# A helical minibinder against a Pseudomonas DUF2845 protein

The site on this DUF2845 domain-containing protein from Pseudomonas mixes hydrophobic side chains, charged arginines and exposed backbone, largely on strands and loops. A 75-residue minibinder has to meet all three kinds of chemistry from two helices.

Target sequence: MVNGKHIAVLAWMFLAFSASSEASSMRCGTSIVSEGDTMQQVLDKCGAPISKEVWQPKLRVNGVPEKGAAKLEFWTYGPSGGVYRKLRFIDDRLVEVQIEWR

Starting binder: QEQERFNLERKGRELKRLAQRMENNFIYQMRQMQRLARALGMMGSKEAKRIFKDLSKLQDRYLEEFYRFARRELQ

Co-folded model of the target and the binder:
Amino acid sequence: MVNGKHIAVLAWMFLAFSASSEASSMRCGTSIVSEGDTMQQVLDKCGAPISKEVWQPKLRVNGVPEKGAAKLEFWTYGPSGGVYRKLRFIDDRLVEVQIEWR
Amino acid sequence: QEQERFNLERKGRELKRLAQRMENNFIYQMRQMQRLARALGMMGSKEAKRIFKDLSKLQDRYLEEFYRFARRELQ
Repeated sequence: MVNGKHIAVLAWMFLAFSASSEASSMRCGTSIVSEGDTMQQVLDKCGAPISKEVWQPKLRVNGVPEKGAAKLEFWTYGPSGGVYRKLRFIDDRLVEVQIEWR
Repeated sequence: QEQERFNLERKGRELKRLAQRMENNFIYQMRQMQRLARALGMMGSKEAKRIFKDLSKLQDRYLEEFYRFARRELQ
């Protein structure tokens, strides 16, 4: 039997539903990874991805990275619900989660 | 034939955008429920953990149904 406190919590949650953010995030069970999380934080919350792709930063002739060059890394998770999710990291930080289906 | 491909690609982008919005809404919902549990001193309780797990399963099932619908619409 649901008491009045649980009903009020659920009703409040429905009212807040319409105020959602557009920021890229991914839910892994009851854990959430979001833009700004490190690769280690994502591993801790979601486990290993099914694949990774690493792009090293471009370097100048003196071995110093070009201005604005960054290490890029892409992790793919899934399938979950029939889709894959591709995470893009820039310099160890999650910057985007994109749904991928076929 | 060219028009049909353009229309299908646009529909796919729109459905993908909607899916992203739904996932973000579900993530926000989970966050707010966890915030409430923390404010009530219930974050570690067995009851709160069960509620979070049940919510995550419901969200997974709802997203699966949407993705199944979206795949049919793109065929």

All structures and outcomes here are predictions of interface quality, untested by experiment. Each candidate is made from the current lead, initially the starting binder, and compared with it.

## Along the first helix

The first candidate combines Lys16→Asp and Glu23→Asp. Binder Lys16 hydrogen-bonds to the backbone of target Ile99 and lies against Ile99 and Trp101, while binder Glu23 forms a salt bridge with target Arg85 and touches Ile99. The pair ranks lower. Asp23 bridges to target Arg27 and Arg85, but Asp16 only grazes the lysine's partners. The lost backbone bond may be the cost, though the changes are not separated.

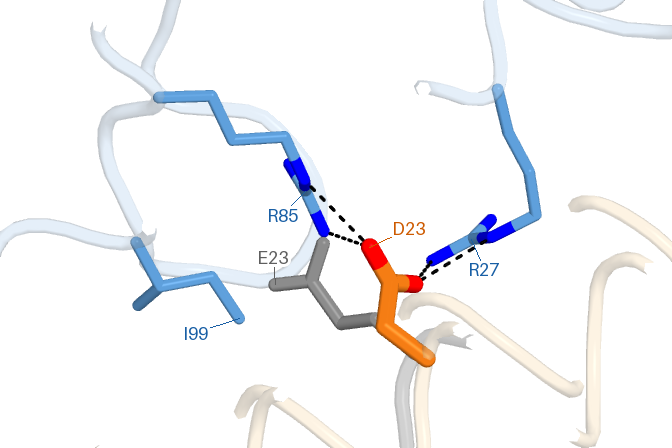
Glu23→Asp near target Arg27, Arg85 and Ile99, with the old binder overlaid on the new pose, the old side chain gray, the new one orange and target residues blue. Only one of the repeated predictions is pictured each time, with dashes for its possible hydrogen bonds; some don't hold up in repeat predictions, and the text doesn't count them.

Leu18→Ile alters a binder residue with no steady target contact. Predicted affinity rises, and this candidate becomes the current lead. Ile18 also stays clear of the target, and binder Leu74 loses its contact with target Trp101, so the contacts do not explain the gain.

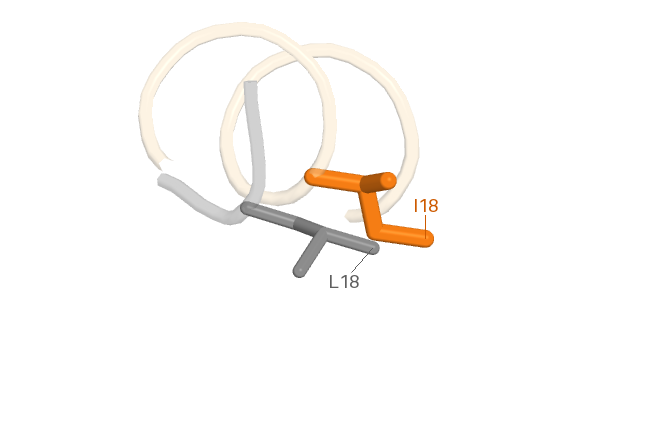
Leu18→Ile, with no target residue near enough to draw.

## Around target Arg27, Thr30 and Ile32

Met30→Phe comes with Gln59→Ser. The methionine rests on target Thr30 and Ile32, and the glutamine, on the second helix, hydrogen-bonds to target Arg27. The candidate ranks far lower, and the binder cannot be placed reliably. A rigid ring may fit poorly where methionine can bend, or serine may be too short to reach the arginine.

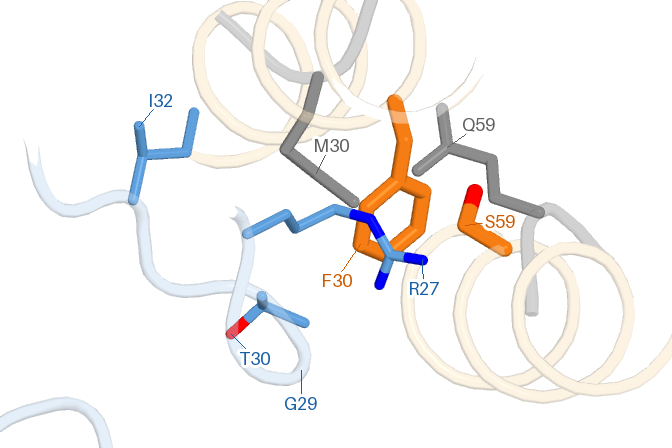
Met30→Phe and Gln59→Ser laid onto the earlier pose, near target Arg27, Thr30 and Ile32.

Phe52→Asp replaces a second-helix ring that leans on target Thr30. The change is predicted to be deleterious. Asp52 still touches that threonine, but probably offers it less packing surface than the ring does.

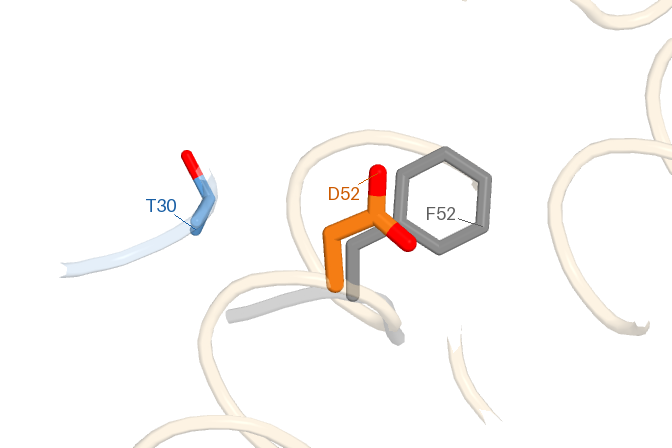
Phe52→Asp beside target Thr30.

Ile27→Val is paired with Phe52→Asn. Binder Ile27 sits among target Ser25, Met26, Arg27 and Ile32, and binder Phe52 meets target Thr30. Predicted affinity falls sharply, with no dependable model of the complex. Shrinking two hydrophobic side chains together plausibly removes too much packing.

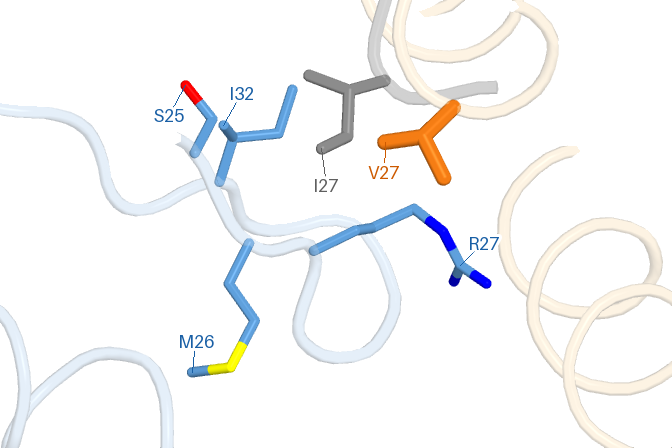
Ile27→Val laid onto the earlier pose, among target Ser25, Met26, Arg27 and Ile32.

## The target's arginines and Gly81 loop

Glu23→Thr and Glu64→Asp alter two binder acids, the first paired with target Arg85 and touching Ile99, the second lying against target Gly81. This candidate ranks far lower. Its placement is too uncertain to read contacts from, but threonine cannot form a salt bridge and aspartate may fall short of the loop.

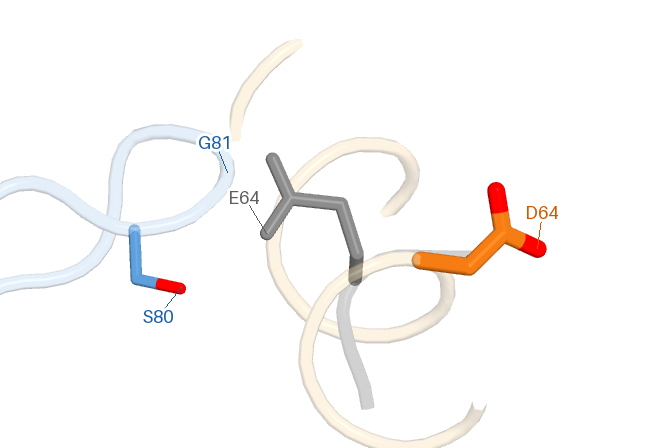
Glu64→Asp laid onto the earlier pose, near target Ser80 and Gly81.

On the second helix, Asp60→Asn accompanies Tyr67→Phe. The aspartate forms a salt bridge with target Arg27, and the tyrosine covers target Val83 and Trp101. Together the changes are predicted to be deleterious. Phe67 keeps those partners and adds target Gly82. Asn60 touches target Gly81 and hydrogen-bonds to Arg27, which loses its bond to binder Gln59. A looser hold on that arginine is a likely cause.

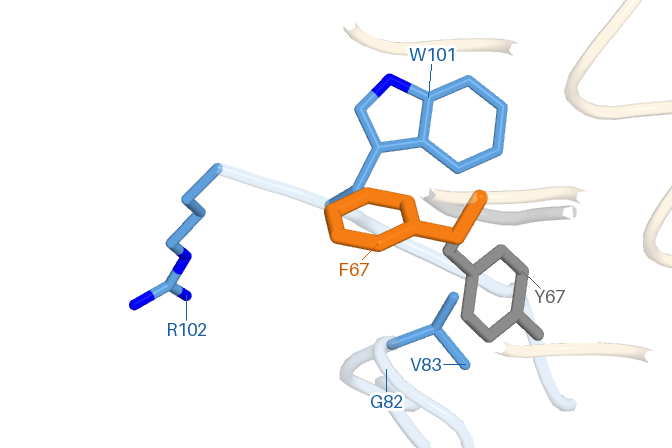
Tyr67→Phe with target Gly82, Val83, Trp101 and Arg102.

Another candidate joins Leu15→Val, at a residue that brushes target Trp101, with Asp60→Gln, at the salt bridge to target Arg27. Predicted affinity falls steeply, and no trustworthy pose emerges. Both candidates that neutralize binder Asp60 lose ground, suggesting that its charge matters, although neither tests it alone.

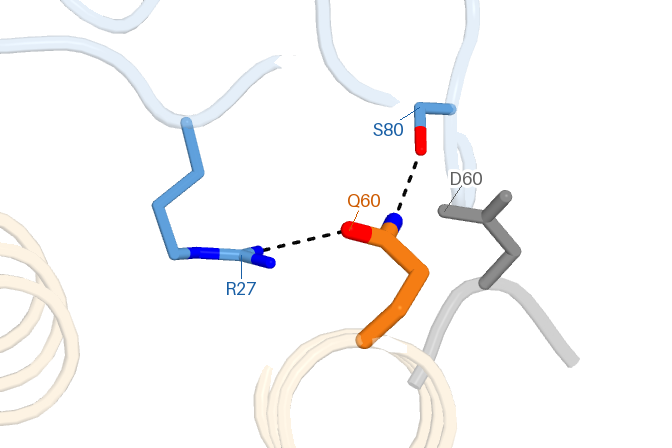
Asp60→Gln near target Arg27 and Ser80.

## The middle of the first helix and target Ser25

Arg21→Glu and Asn24→Gln change two binder residues without lasting target contacts. The pair ranks higher, and both changes join Ile18 in the current lead. Glu21 stays off the target, while Gln24 touches target Ser24 and hydrogen-bonds to the backbone of Ser25. Binder Ser56 gains a backbone hydrogen bond to target Arg27, and binder Leu74 returns to target Trp101. Glutamine's extra methylene plausibly supplies useful reach, though the charge reversal may also contribute.

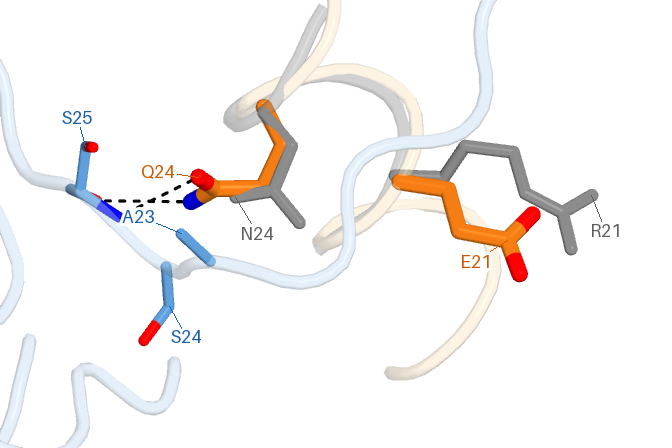
Asn24→Gln and Arg21→Glu, with target Ala23, Ser24 and Ser25.

Next come Ala19→Gly and Tyr28→Gln. The alanine only skims target Ile99 and Trp101, and the tyrosine has no steady partner in the current lead. The combination is predicted to be beneficial and is carried forward. Neither new residue holds a target contact, and binder Gln24 no longer touches target Ser24, leaving the improvement unexplained.

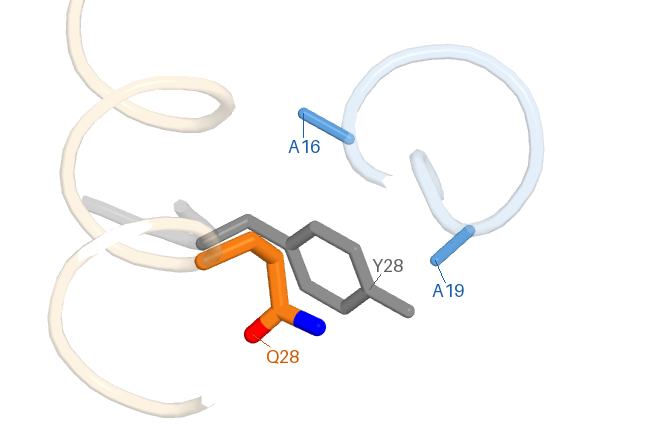
Tyr28→Gln near target Ala16 and Ala19.

Gln24→Glu is tried with Ala70→Ile. The glutamine bonds to the backbone of target Ser25, and the alanine touches target Trp101. Predicted affinity falls. Ile70 keeps the tryptophan contact, but Glu24 merely brushes target Glu22 and Ala23, and binder Lys16 lets go of target Ile99. Glutamate lacks the amide's hydrogen-bond donor and brings its charge near a target acid, either of which could hurt.

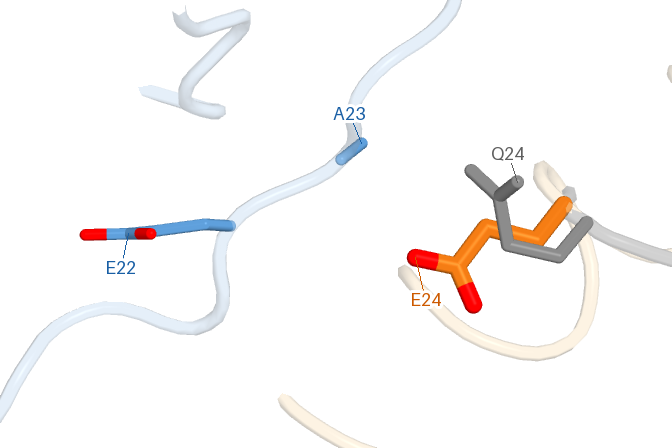
Gln24→Glu near target Glu22 and Ala23.

## Facing target Arg85 and Ile99

Glu23→Arg and Leu63→Arg replace the salt-bridge partner of target Arg85 and a second-helix leucine in faint contact with it. The result ranks far lower, without a reliable binding geometry. Repulsion between the two new arginines and the target's own is the likely reason.

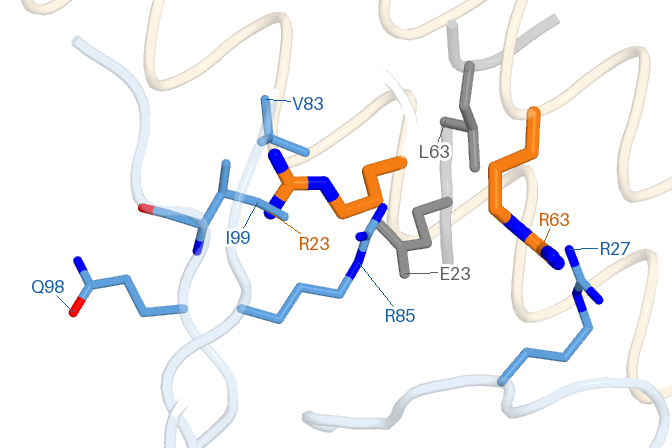
Leu63→Arg and Glu23→Arg laid onto the earlier pose, near target Arg27, Arg85 and Ile99.

Gln20→Glu, at a residue resting on target Ile99, is combined with Glu23→Thr, at the salt bridge to target Arg85. The candidate ranks lower. Glu20 keeps its contact and Thr23 hydrogen-bonds to the arginine, but binder Lys16 loses target Ile99. A neutral hydrogen bond seems an incomplete substitute for the charge pair.

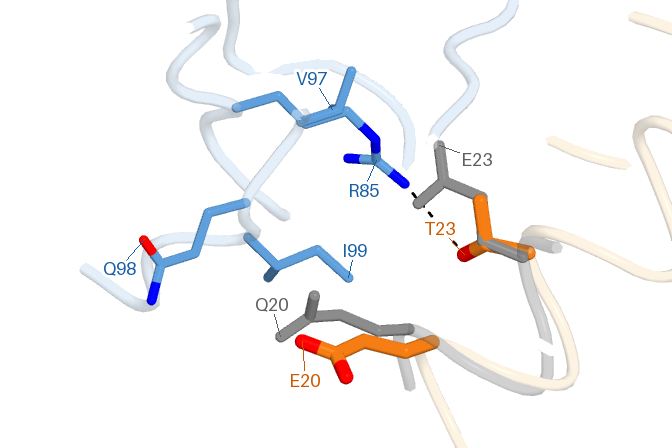
Gln20→Glu and Glu23→Thr with target Arg85, Val97, Gln98 and Ile99.

## Packing at target Ile32, Thr30 and Trp101

Met30→Val shortens a binder side chain that lies against target Ile32. This single change is predicted to be strongly deleterious. Val30 still reaches the isoleucine, but binder Gln34 loses its hydrogen bond to the backbone of target Thr30. As the phenylalanine candidate also fares badly, this position may need a long, flexible, unbranched chain.

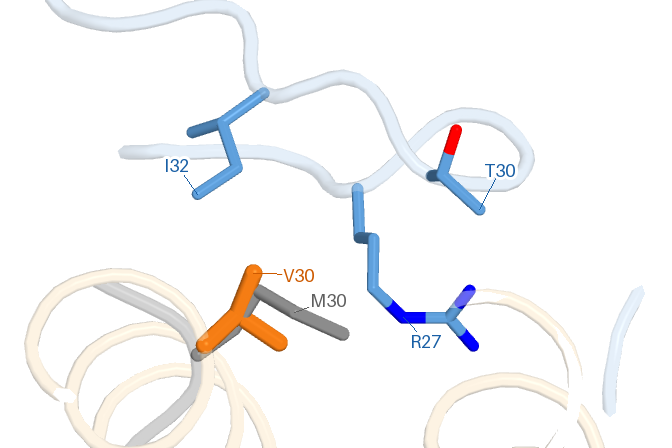
Met30→Val with target Arg27, Thr30 and Ile32.

Phe52→Ala puts a methyl group in place of the ring beside target Thr30. Predicted affinity falls a long way. The binder adopts a different pose, with Ala52 against target Trp101. Since aspartate costs less here, hydrophobicity alone is an unlikely explanation, and the ring's bulk may help set the binder's position.

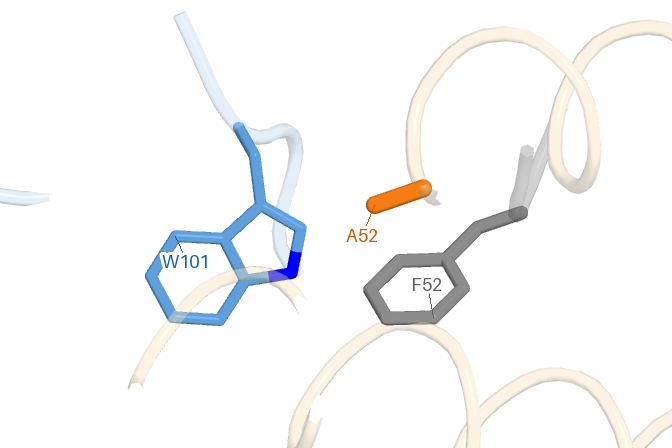
Phe52→Ala near target Trp101, with the old binder overlaid on the new pose.

Leu15→Phe enlarges a first-helix residue that only grazes target Trp101. The change is predicted to be neutral and is not kept. Binder Phe15 and Arg71 both settle against the tryptophan, so extra contact there apparently brings little net benefit.

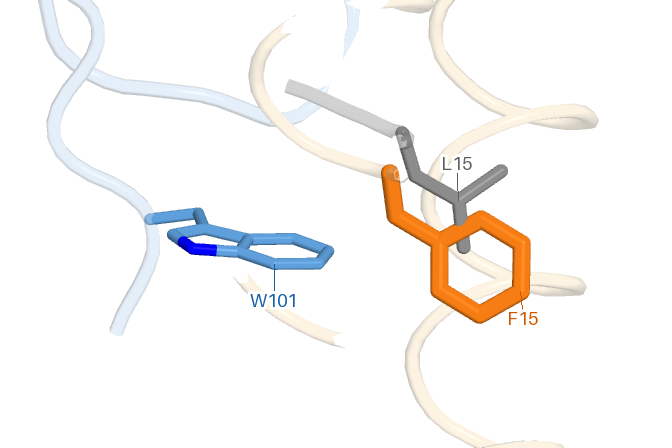
Leu15→Phe beside target Trp101.

## Polar contacts at target Arg85 and Arg27

Gln20→Leu and Glu23→Gln change the binder residues that, respectively, touch target Ile99 and pair with target Arg85. The candidate ranks far lower. Both new side chains contact the isoleucine and Gln23 hydrogen-bonds to the arginine, but binder Gln24 and Ile27 lose some packing. Removing the charge may be the main cost, and the milder loss with Glu20 and Thr23 could reflect a nearby acid partly compensating.

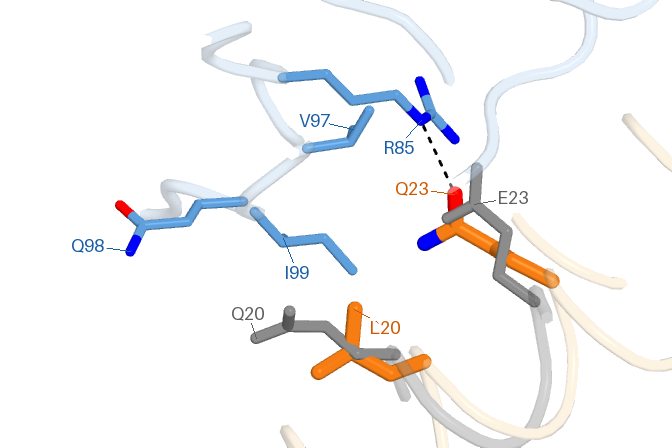
Glu23→Gln and Gln20→Leu with target Arg85, Val97, Gln98 and Ile99.

Met33→Val comes with Ser56→Trp. The methionine has no persistent target contact, and the serine makes a backbone hydrogen bond to target Arg27. Predicted affinity falls sharply. Trp56 lies against target Arg27 and Gly29 and bonds to the glycine's backbone, while binder Gln59 loses its bond to the arginine. The bulky indole may disturb this polar cluster, or valine may weaken the first helix.

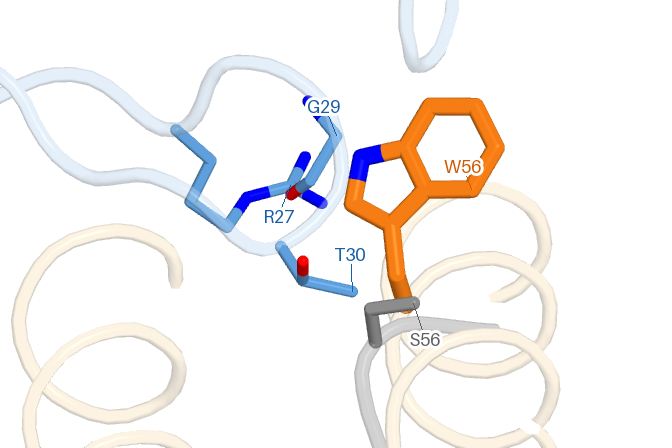
Ser56→Trp with target Arg27, Gly29 and Thr30.

## The whole interface

The best design carries Leu18→Ile, Ala19→Gly, Arg21→Glu, Asn24→Gln and Tyr28→Gln. It ranks far higher than the starting binder, and its interface is predicted with confidence.

Final binder: QEQERFNLERKGRELKRIGQEMEQNFIQQMRQMQRLARALGMMGSKEAKRIFKDLSKLQDRYLEEFYRFARRELQ

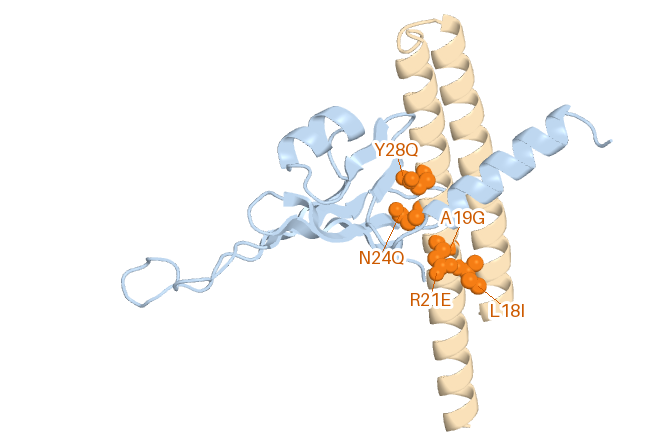
The final complex, with the target pale blue, the binder pale orange and side chains that differ from the start as orange spheres.

The predictions favor an acid facing each of two target arginines: binder Glu23 opposite Arg85, and binder Asp60, supported by Gln59 and a small Ser56, opposite Arg27. They also favor long hydrogen-bond donors that reach the target's backbone, with binder Lys16, Gln24 and Gln34 meeting target Ile99, Ser25 and Thr30, respectively. These preferences are inferred largely from paired changes.

Single changes support a flexible methionine at binder position 30, against target Ile32, and a large ring at position 52, against target Thr30. Binder Ile27 adds hydrophobic packing near target Met26, and binder Tyr67, Ala70 and Leu74 cover target Trp101, where a larger residue at binder position 15 brings no predicted gain.

The predictions disfavor neutralizing the two acids, placing positive charge near target Arg85, putting acids at binder positions 16 or 24, and shrinking Met30 or Phe52. Positions off the interface, such as binder residue 18, can also raise predicted affinity for reasons the contacts do not reveal.